Student: The target is a SWIB/MDM2 domain-containing protein from Sphingomonadales: MAKQVKVDKTNPDAVHQQIEVSPELAAVVGEGPMARGEVVSKIWDYIRKHKLQAEDDGREIEPDETLAKVVGDKRLSMFQMTAKVNAHIRSPGQEGGGKR

The starting antibody Fv, numbered sequentially along each chain, is: VH: QVQLVQSGAEVKKPGSSVKVSCKASGYSSTALFIHWVRQAPGQGLEWMGVIFVGYGIADYNQRFKGRVTITADESTSTAYMELSSLRSEDTAVYYCARWDFELLTLAYWGQGTLVTVSS VL: DIVMTQTPLSLSVTPGQPASISCRSSRSLIDDNGTNILHWYLQKPGQSPQLLIYKASNRFIGVPDRFSGSGSGTDFTLKISRVEAEDVGVYYCSQNLDGPITFGQGTKLEIK

The predicted pose of the binder on its target:
Amino acid sequence: MAKQVKVDKTNPDAVHQQIEVSPELAAVVGEGPMARGEVVSKIWDYIRKHKLQAEDDGREIEPDETLAKVVGDKRLSMFQMTAKVNAHIRSPGQEGGGKR
Amino acid sequence: QVQLVQSGAEVKKPGSSVKVSCKASGYSSTALFIHWVRQAPGQGLEWMGVIFVGYGIADYNQRFKGRVTITADESTSTAYMELSSLRSEDTAVYYCARWDFELLTLAYWGQGTLVTVSS
Amino acid sequence: DIVMTQTPLSLSVTPGQPASISCRSSRSLIDDNGTNILHWYLQKPGQSPQLLIYKASNRFIGVPDRFSGSGSGTDFTLKISRVEAEDVGVYYCSQNLDGPITFGQGTKLEIK
């Protein structure tokens, strides 16, 4: 059950922002639009379901072929992964991100 | 309104451990990333690690070589940072901070917790 | 680790005069979207750090327009067009493009 968070309009919390996802990211998280926090949660659900955390360090991710189209094929930290995922998210009305 | 409230100051002996808490209020736990940053007296900022509160997944600065453990309690939206085998150089103010996904940075910081390590 | 180098480490400024702080990174801070993942914080005496500038050039809400950020890649600048007494503190640049998060050494701003 999703928990409601009050968003201060003077300091907006992007976790509830509805966003579009690239086709590559959609293969991991499903089609948009969805809340930005949903993308993060679904990526981690995918990682756990597919056992992509490194055996020797659960803080590191070893991408499978599907996730690699989003984050690259090299082992990376959860922090590095977040930065790469943002390249696959487009805010509503974003002109330069993916419109052709 | 999002707030990060930390536990109170601590005085510790060398060799012991300290556990600092950080409670996020007015916030959903499903996408809460809490970072920990420390600052020794008169010194700069040093990132210690991060936890994804809803999933208990943490990442650490390797400079602490396994002395730091970051955990969370999703039901209370609270993160914890435990530092073991304390030394005098661990005397610092320990901050928690919340990641903002649009700004891509640490937009909200707790008030800080002074940990003093002395014999 | 990405090394962040600030210059100068200390500034003493007459009120009303401009100030400029440089931050250089050991690697480019541009992400896959062309965004510079470089931020500026101010820590006023006795306070927690507060965000001033995010993504190199964007002012955080409530930050006065006398603060501006510029630069790209490896070289970044924070400018204060007219320093006021409330601007006293330590300024940090920070990157979080690639972990661990790293900060510059800090630049202490004082009023002369």

Every structure and outcome here is predicted, and none comes from measurement.

Does light-chain Ile101Pro favour or disfavour binding?

Tutor: It is predicted to do neither. Proline rests against target Phe79 as isoleucine does, so either nonpolar side chain seems to serve. Heavy-chain Thr30 gains a hydrogen bond to target Ser41, without evident benefit. The starting design remains the reference, our best so far.

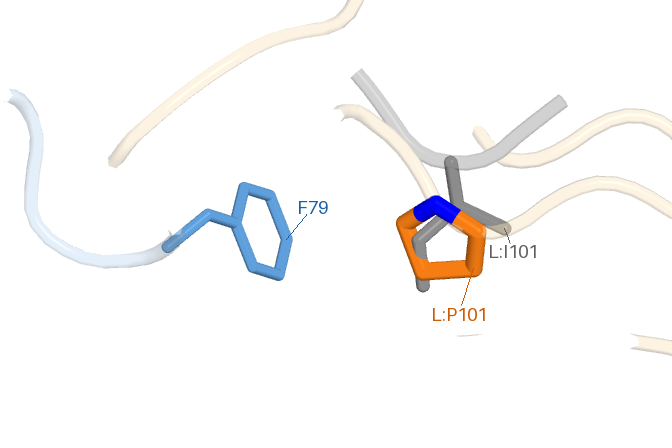
Light-chain Ile101Pro beside target Phe79, with the old side chain gray, the new one orange and the target blue. In every panel, a dashed line is a polar contact in that particular model; the text counts only contacts that most of the models share.

Student: How does heavy-chain Tyr27Asp change affinity?

Tutor: It is predicted to raise it, and this mutant becomes the reference. Tyrosine lies against target Asp13, whereas aspartate puts a second negative charge near it. That would normally repel, so the contacts don't explain the gain.

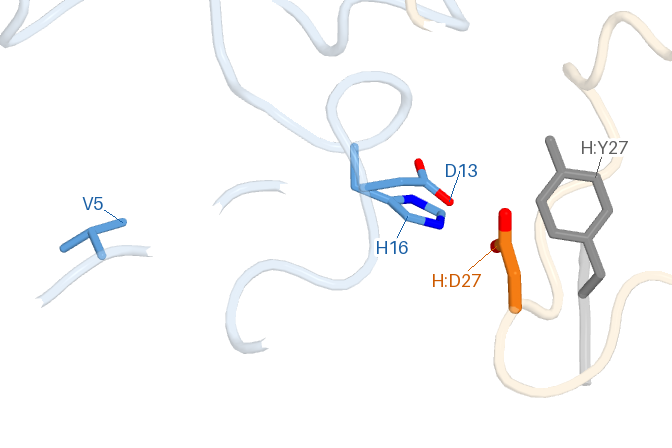
Heavy-chain Tyr27Asp with target Val5, Asp13 and His16.

Student: What's the verdict on heavy-chain His35Leu, Tyr55Arg, Trp99Tyr and Phe101Leu together?

Tutor: Favourable: computed binding improves, and all four enter the reference. In CDR-H3, Tyr99 keeps tryptophan's contact with target Phe79 and adds packing and a hydrogen bond to target Thr82, plausibly suiting a ring with a hydroxyl. The smaller Leu101 keeps target Arg36 and Val40 but lets go of Val15 and Thr82. Leu35 still meets target Phe79, and Arg55 retains target Trp44 but no longer leans on Ser41. The antibody also repositions, and no single swap can take the credit.

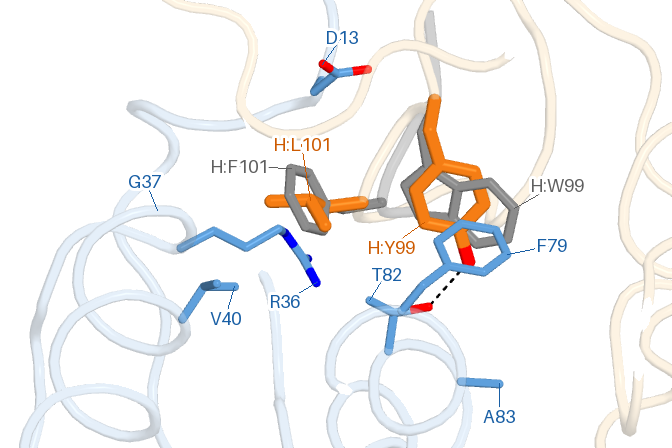
Heavy-chain Phe101Leu and Trp99Tyr with target Arg36, Val40, Phe79 and Thr82.

Student: Which direction does affinity move with light-chain Ile61Tyr?

Tutor: Predicted affinity stays about level, so the reference stands. This CDR-L2 position trades target Asp8 for Pro12. Elsewhere, light-chain Asp32 gains a salt bridge to target Lys84, with no net advantage.

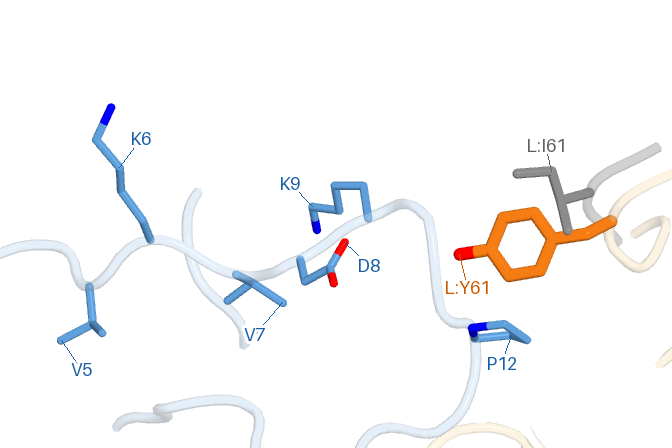
Light-chain Ile61Tyr with target Asp8, Lys9 and Pro12.

Student: What's the likely effect of heavy-chain Arg55Ser, Tyr99Ile, Asp100Phe and Leu101Arg?

Tutor: A large predicted loss in binding, so we keep the reference. The mutant can't be placed reliably on the target, leaving its contacts unknown. It gives up the side chains that meet target Trp44, Arg36 and Val40 from positions 55 and 101, and the tyrosine bonded to target Thr82. Asp100 only grazes the target. Arginine near target Arg36 might also repel, but that is inference.

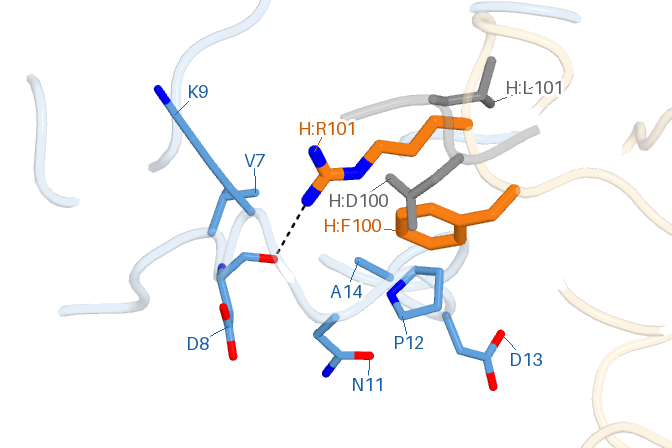
Heavy-chain Leu101Arg and Asp100Phe with target Asp8, Pro12, Asp13 and Ala14.

Student: Does the antibody bind better with heavy-chain Ser28Val, Asp100Glu, Leu101Phe and Glu102Tyr?

Tutor: No, it is predicted to bind worse, and the reference holds. In a shifted pose, Phe101 reaches beyond target Arg36 and Val40 to Thr82, Val85, Asn86 and Ile89, with a backbone hydrogen bond to Asn86. Tyr102 keeps target Arg36 and adds Val7 and Ala14, while Val28 and Glu100 lose their predecessors' faint contacts. Removing the negative charge beside target Arg36 may cost more than the added packing earns.

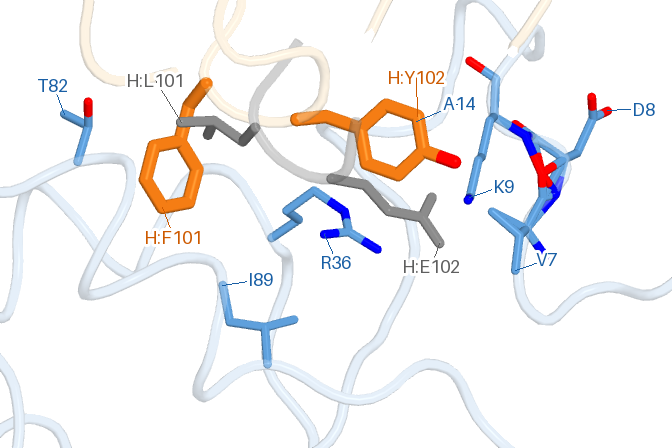
Heavy-chain Leu101Phe and Glu102Tyr with target Val7, Ala14, Arg36, Thr82 and Ile89.

Student: Does light-chain Asp31Met favour or disfavour binding?

Tutor: It disfavours modelled binding and is dropped. In CDR-L1, aspartate skims target Ala83 and Ala87, while methionine settles onto Ala83. The antibody moves: heavy-chain Phe33 leaves target Phe79 and Thr82 for Met78, which heavy-chain Phe52 loses. That rearrangement may outweigh a new salt bridge from heavy-chain Asp59 to target Arg59.

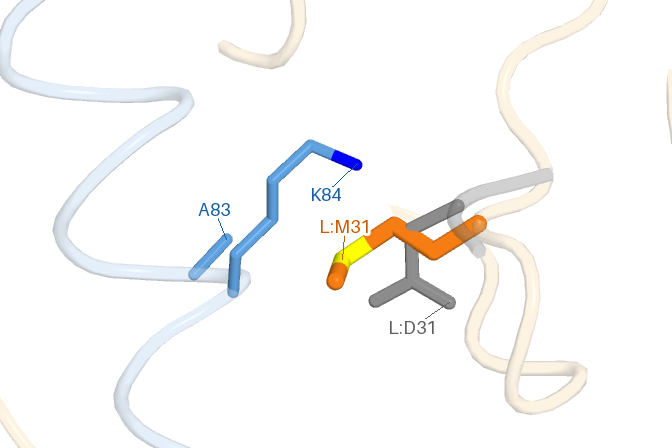
Light-chain Asp31Met with target Ala83 and Lys84, the old binder overlaid on the new pose.

Student: How do heavy-chain Leu32Phe, Arg98Ile and Tyr108Phe, plus light-chain Ile61Leu, change affinity?

Tutor: They are expected to leave it about the same, so none is kept. Phe32 holds target Gly37 but loses Val15. Ile98 loses a marginal contact with target Asp13, Phe108 leaves target Lys9 and Pro12, and light-chain Leu61 moves from target Asp8 to Thr10. These contacts near the target's N-terminus therefore look dispensable or exchangeable.

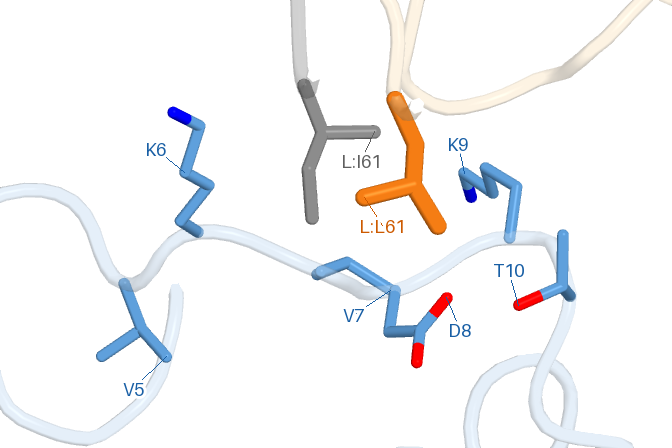
Light-chain Ile61Leu with target Asp8, Lys9 and Thr10.

Student: What's the verdict on heavy-chain Phe33Gln and Arg55Tyr with light-chain Asn33Asp and Ile37Leu?

Tutor: Unfavourable, with much weaker predicted binding; the reference stays. Heavy-chain Phe33 covers target Val40, Phe79 and Thr82, whereas glutamine scarcely reaches Val40. Tyr55 exchanges target Trp44 for Ser41 and Asp45. Light-chain Asp33 loses target Ala87, and light-chain position 37 has no lasting contact either way. The pose changes, and heavy-chain Tyr99 loses its hydrogen bond to target Thr82. Uncovering hydrophobic surface is a plausible cause, though no swap is isolated.

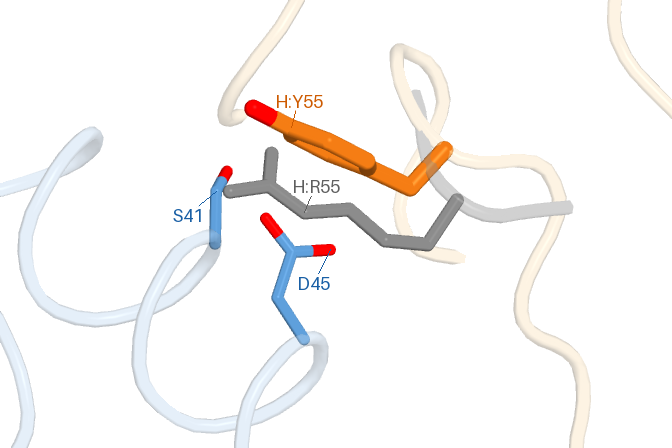
Heavy-chain Arg55Tyr with target Ser41 and Asp45, the old binder overlaid on the new pose.

Student: Which way does affinity move with heavy-chain Ser29Asp?

Tutor: Upward, in the prediction, making this the reference. Serine at this CDR-H1 position has no stable contact, but aspartate sits against target Val15. Heavy-chain Leu101 also gains target Thr82, and heavy-chain Tyr108 hydrogen-bonds to the backbone of target Lys9. Valine offers a charge no partner, so the benefit may be indirect.

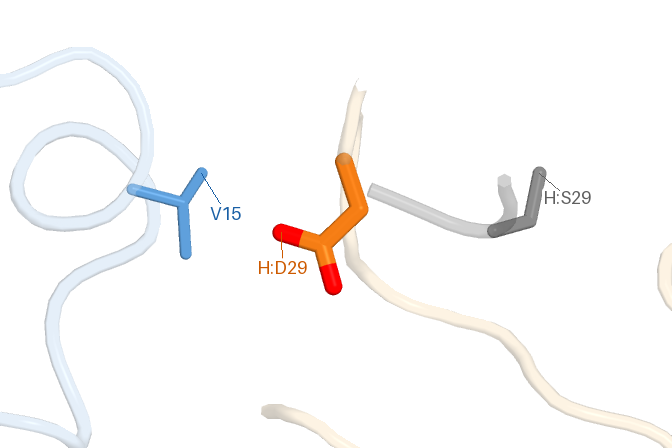
Heavy-chain Ser29Asp with target Val15, the old binder overlaid on the new pose.

Student: What's the likely effect of heavy-chain Ser28Thr?

Tutor: No real change in predicted binding, so the reference is retained. Serine brushes target Val15 and His16, and threonine only His16, as befits a conservative swap at the rim. Light-chain Asp98 gains a salt bridge to target Lys74, while heavy-chain Thr30 loses its backbone hydrogen bond to target Ser41.

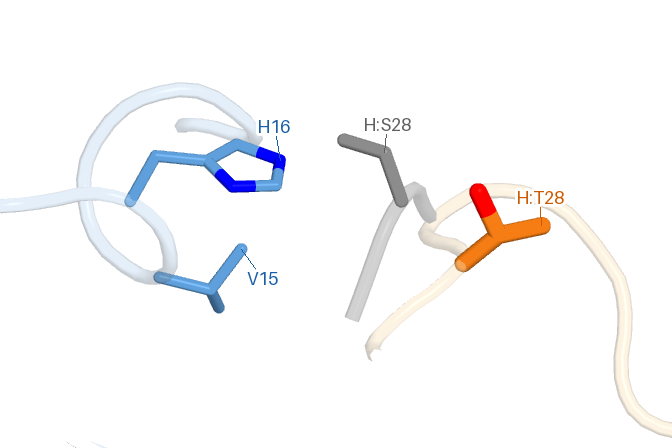
Heavy-chain Ser28Thr with target Val15 and His16.

Student: Does the antibody bind better with heavy-chain Ser28Thr and Leu35His plus light-chain Ile30Leu and Pro100Arg?

Tutor: Yes, it is predicted to, and this mutant becomes the reference. Yet none of the new residues touches the target consistently, and restoring His35 gives up leucine's contact with target Phe79. The antibody resettles, bringing heavy-chain Phe52 onto target Trp44 and Phe79 and separating heavy-chain Asp59 from the like-charged target Glu60. Those changes may outweigh a lost salt bridge between heavy-chain Arg55 and target Asp45. Ser28Thr alone is neutral, which points to the other swaps or the combination.

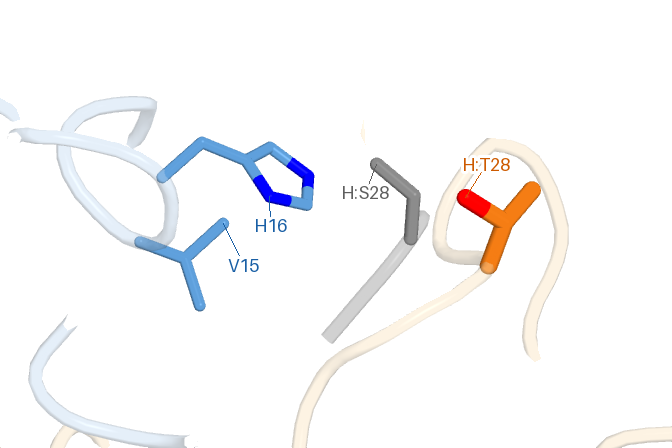
Heavy-chain Ser28Thr in the combined mutant, with target Val15 and His16.

Student: Do heavy-chain Phe33Leu, Ala58Thr and Glu102Tyr with light-chain Ile37Leu favour or disfavour binding?

Tutor: They disfavour it in the prediction and aren't carried forward. In an altered pose, Leu33 keeps target Phe79 but loses Val40 and Thr82. Tyr102 gains target Pro12 and a backbone hydrogen bond to Asn86, but forfeits glutamate's salt bridge with target Arg36. The other two positions stay peripheral. The missing ring, the missing charge or both could be responsible.

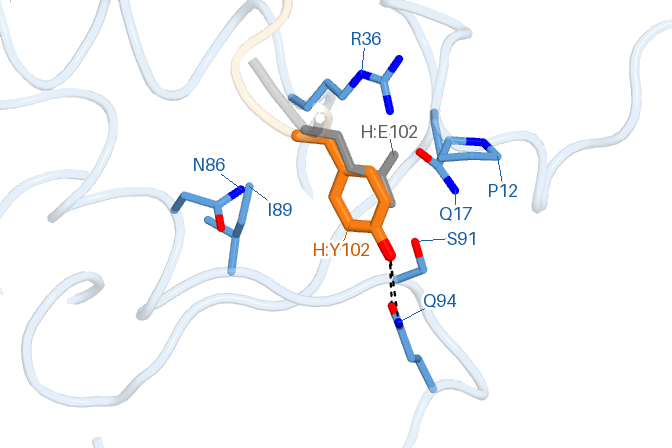
Heavy-chain Glu102Tyr with target Pro12, Arg36 and Asn86.

Student: How do heavy-chain Thr30Asp, Phe33Gln, Arg55Tyr and Thr105Ser change affinity?

Tutor: They lower computed affinity, leaving the reference in place. Asp30 loses target Val15, and Gln33 keeps only target Phe79. Tyr55 reproduces arginine's contacts with target Ser41 and Trp44, and position 105 stays disengaged. As the pose moves, heavy-chain Phe52 also loses target Trp44. Reduced aromatic packing again seems a reasonable explanation.

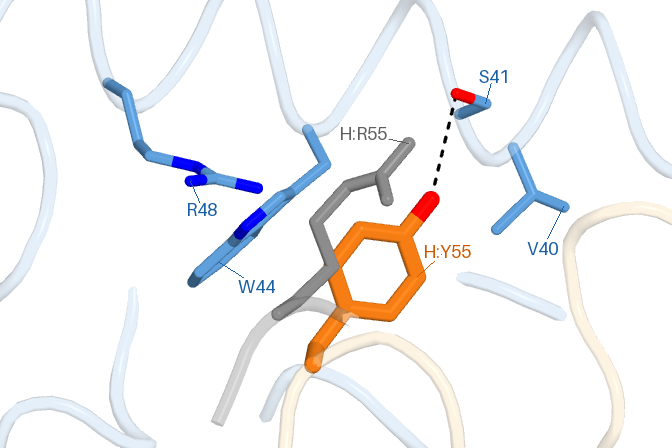
Heavy-chain Arg55Tyr with target Val40, Ser41, Trp44 and Arg48.

Student: What's the verdict on heavy-chain Leu101Ile and Tyr108Gln with light-chain Asp31Gly and Ile61Met?

Tutor: Unfavourable, with weaker modelled binding, so the reference remains. Heavy-chain Ile101 keeps target Arg36 and Val40, adding Thr82, Val85 and a backbone hydrogen bond to Asn86. Position 108 has no firm contact before or after. Light-chain Gly31 loses a slight touch on target Ala83, and Met61 reaches target Lys9. The pose shifts, and heavy-chain Arg55 loses its hydrogen bond to target Ser41 while heavy-chain Leu104 leaves target Thr82. With new hydrogen bonds forming too, the contacts give no clear cause.

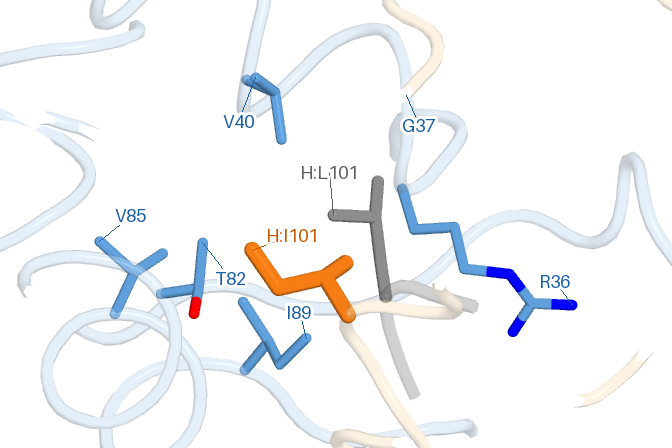
Heavy-chain Leu101Ile with target Arg36, Val40, Thr82 and Val85.

Student: Which design is best overall?

Tutor: The current reference, predicted to bind far better than the start, with a confidently modelled interface. It carries heavy-chain Tyr27Asp, Ser28Thr, Ser29Asp, Tyr55Arg, Trp99Tyr and Phe101Leu, plus light-chain Ile30Leu and Pro100Arg: VH: QVQLVQSGAEVKKPGSSVKVSCKASGDTDTALFIHWVRQAPGQGLEWMGVIFVGRGIADYNQRFKGRVTITADESTSTAYMELSSLRSEDTAVYYCARYDLELLTLAYWGQGTLVTVSS VL: DIVMTQTPLSLSVTPGQPASISCRSSRSLLDDNGTNILHWYLQKPGQSPQLLIYKASNRFIGVPDRFSGSGSGTDFTLKISRVEAEDVGVYYCSQNLDGRITFGQGTKLEIK

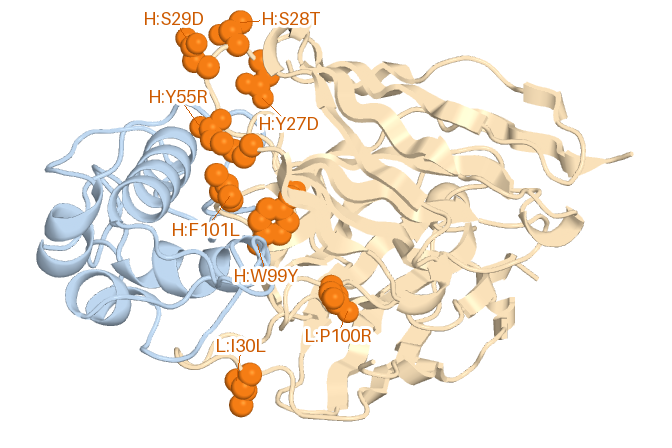
The whole final complex, with the target pale blue, the binder pale orange and side chains differing from the start as orange spheres.

Student: What does this target want from a binder?

Tutor: The predictions favour covering the patch around target Val40, Trp44, Met78, Phe79 and Thr82 with aromatic and aliphatic side chains: heavy-chain Phe33 and Phe52, supported by Val50, Ile57, Leu101 and Leu104.

Around that patch, they favour polar partners. Heavy-chain Tyr99 and Arg55 hydrogen-bond to target Thr82 and Ser41, respectively. Acidic heavy-chain Glu102, heavy-chain Asp59 and light-chain Asp32 pair with target Arg36, Arg59 and Lys84. Aspartates at heavy-chain 27 and 29 each help as single swaps, for less obvious reasons.

They disfavour methionine at light-chain 31. Every mutant replacing heavy-chain Phe33, Arg55, Tyr99, Leu101 or Glu102 also fares worse, though always with other swaps present. Extra contacts toward target Asn86 don't rescue those that gain them, so the predictions favour keeping the aromatic core and its polar partners over extending the interface.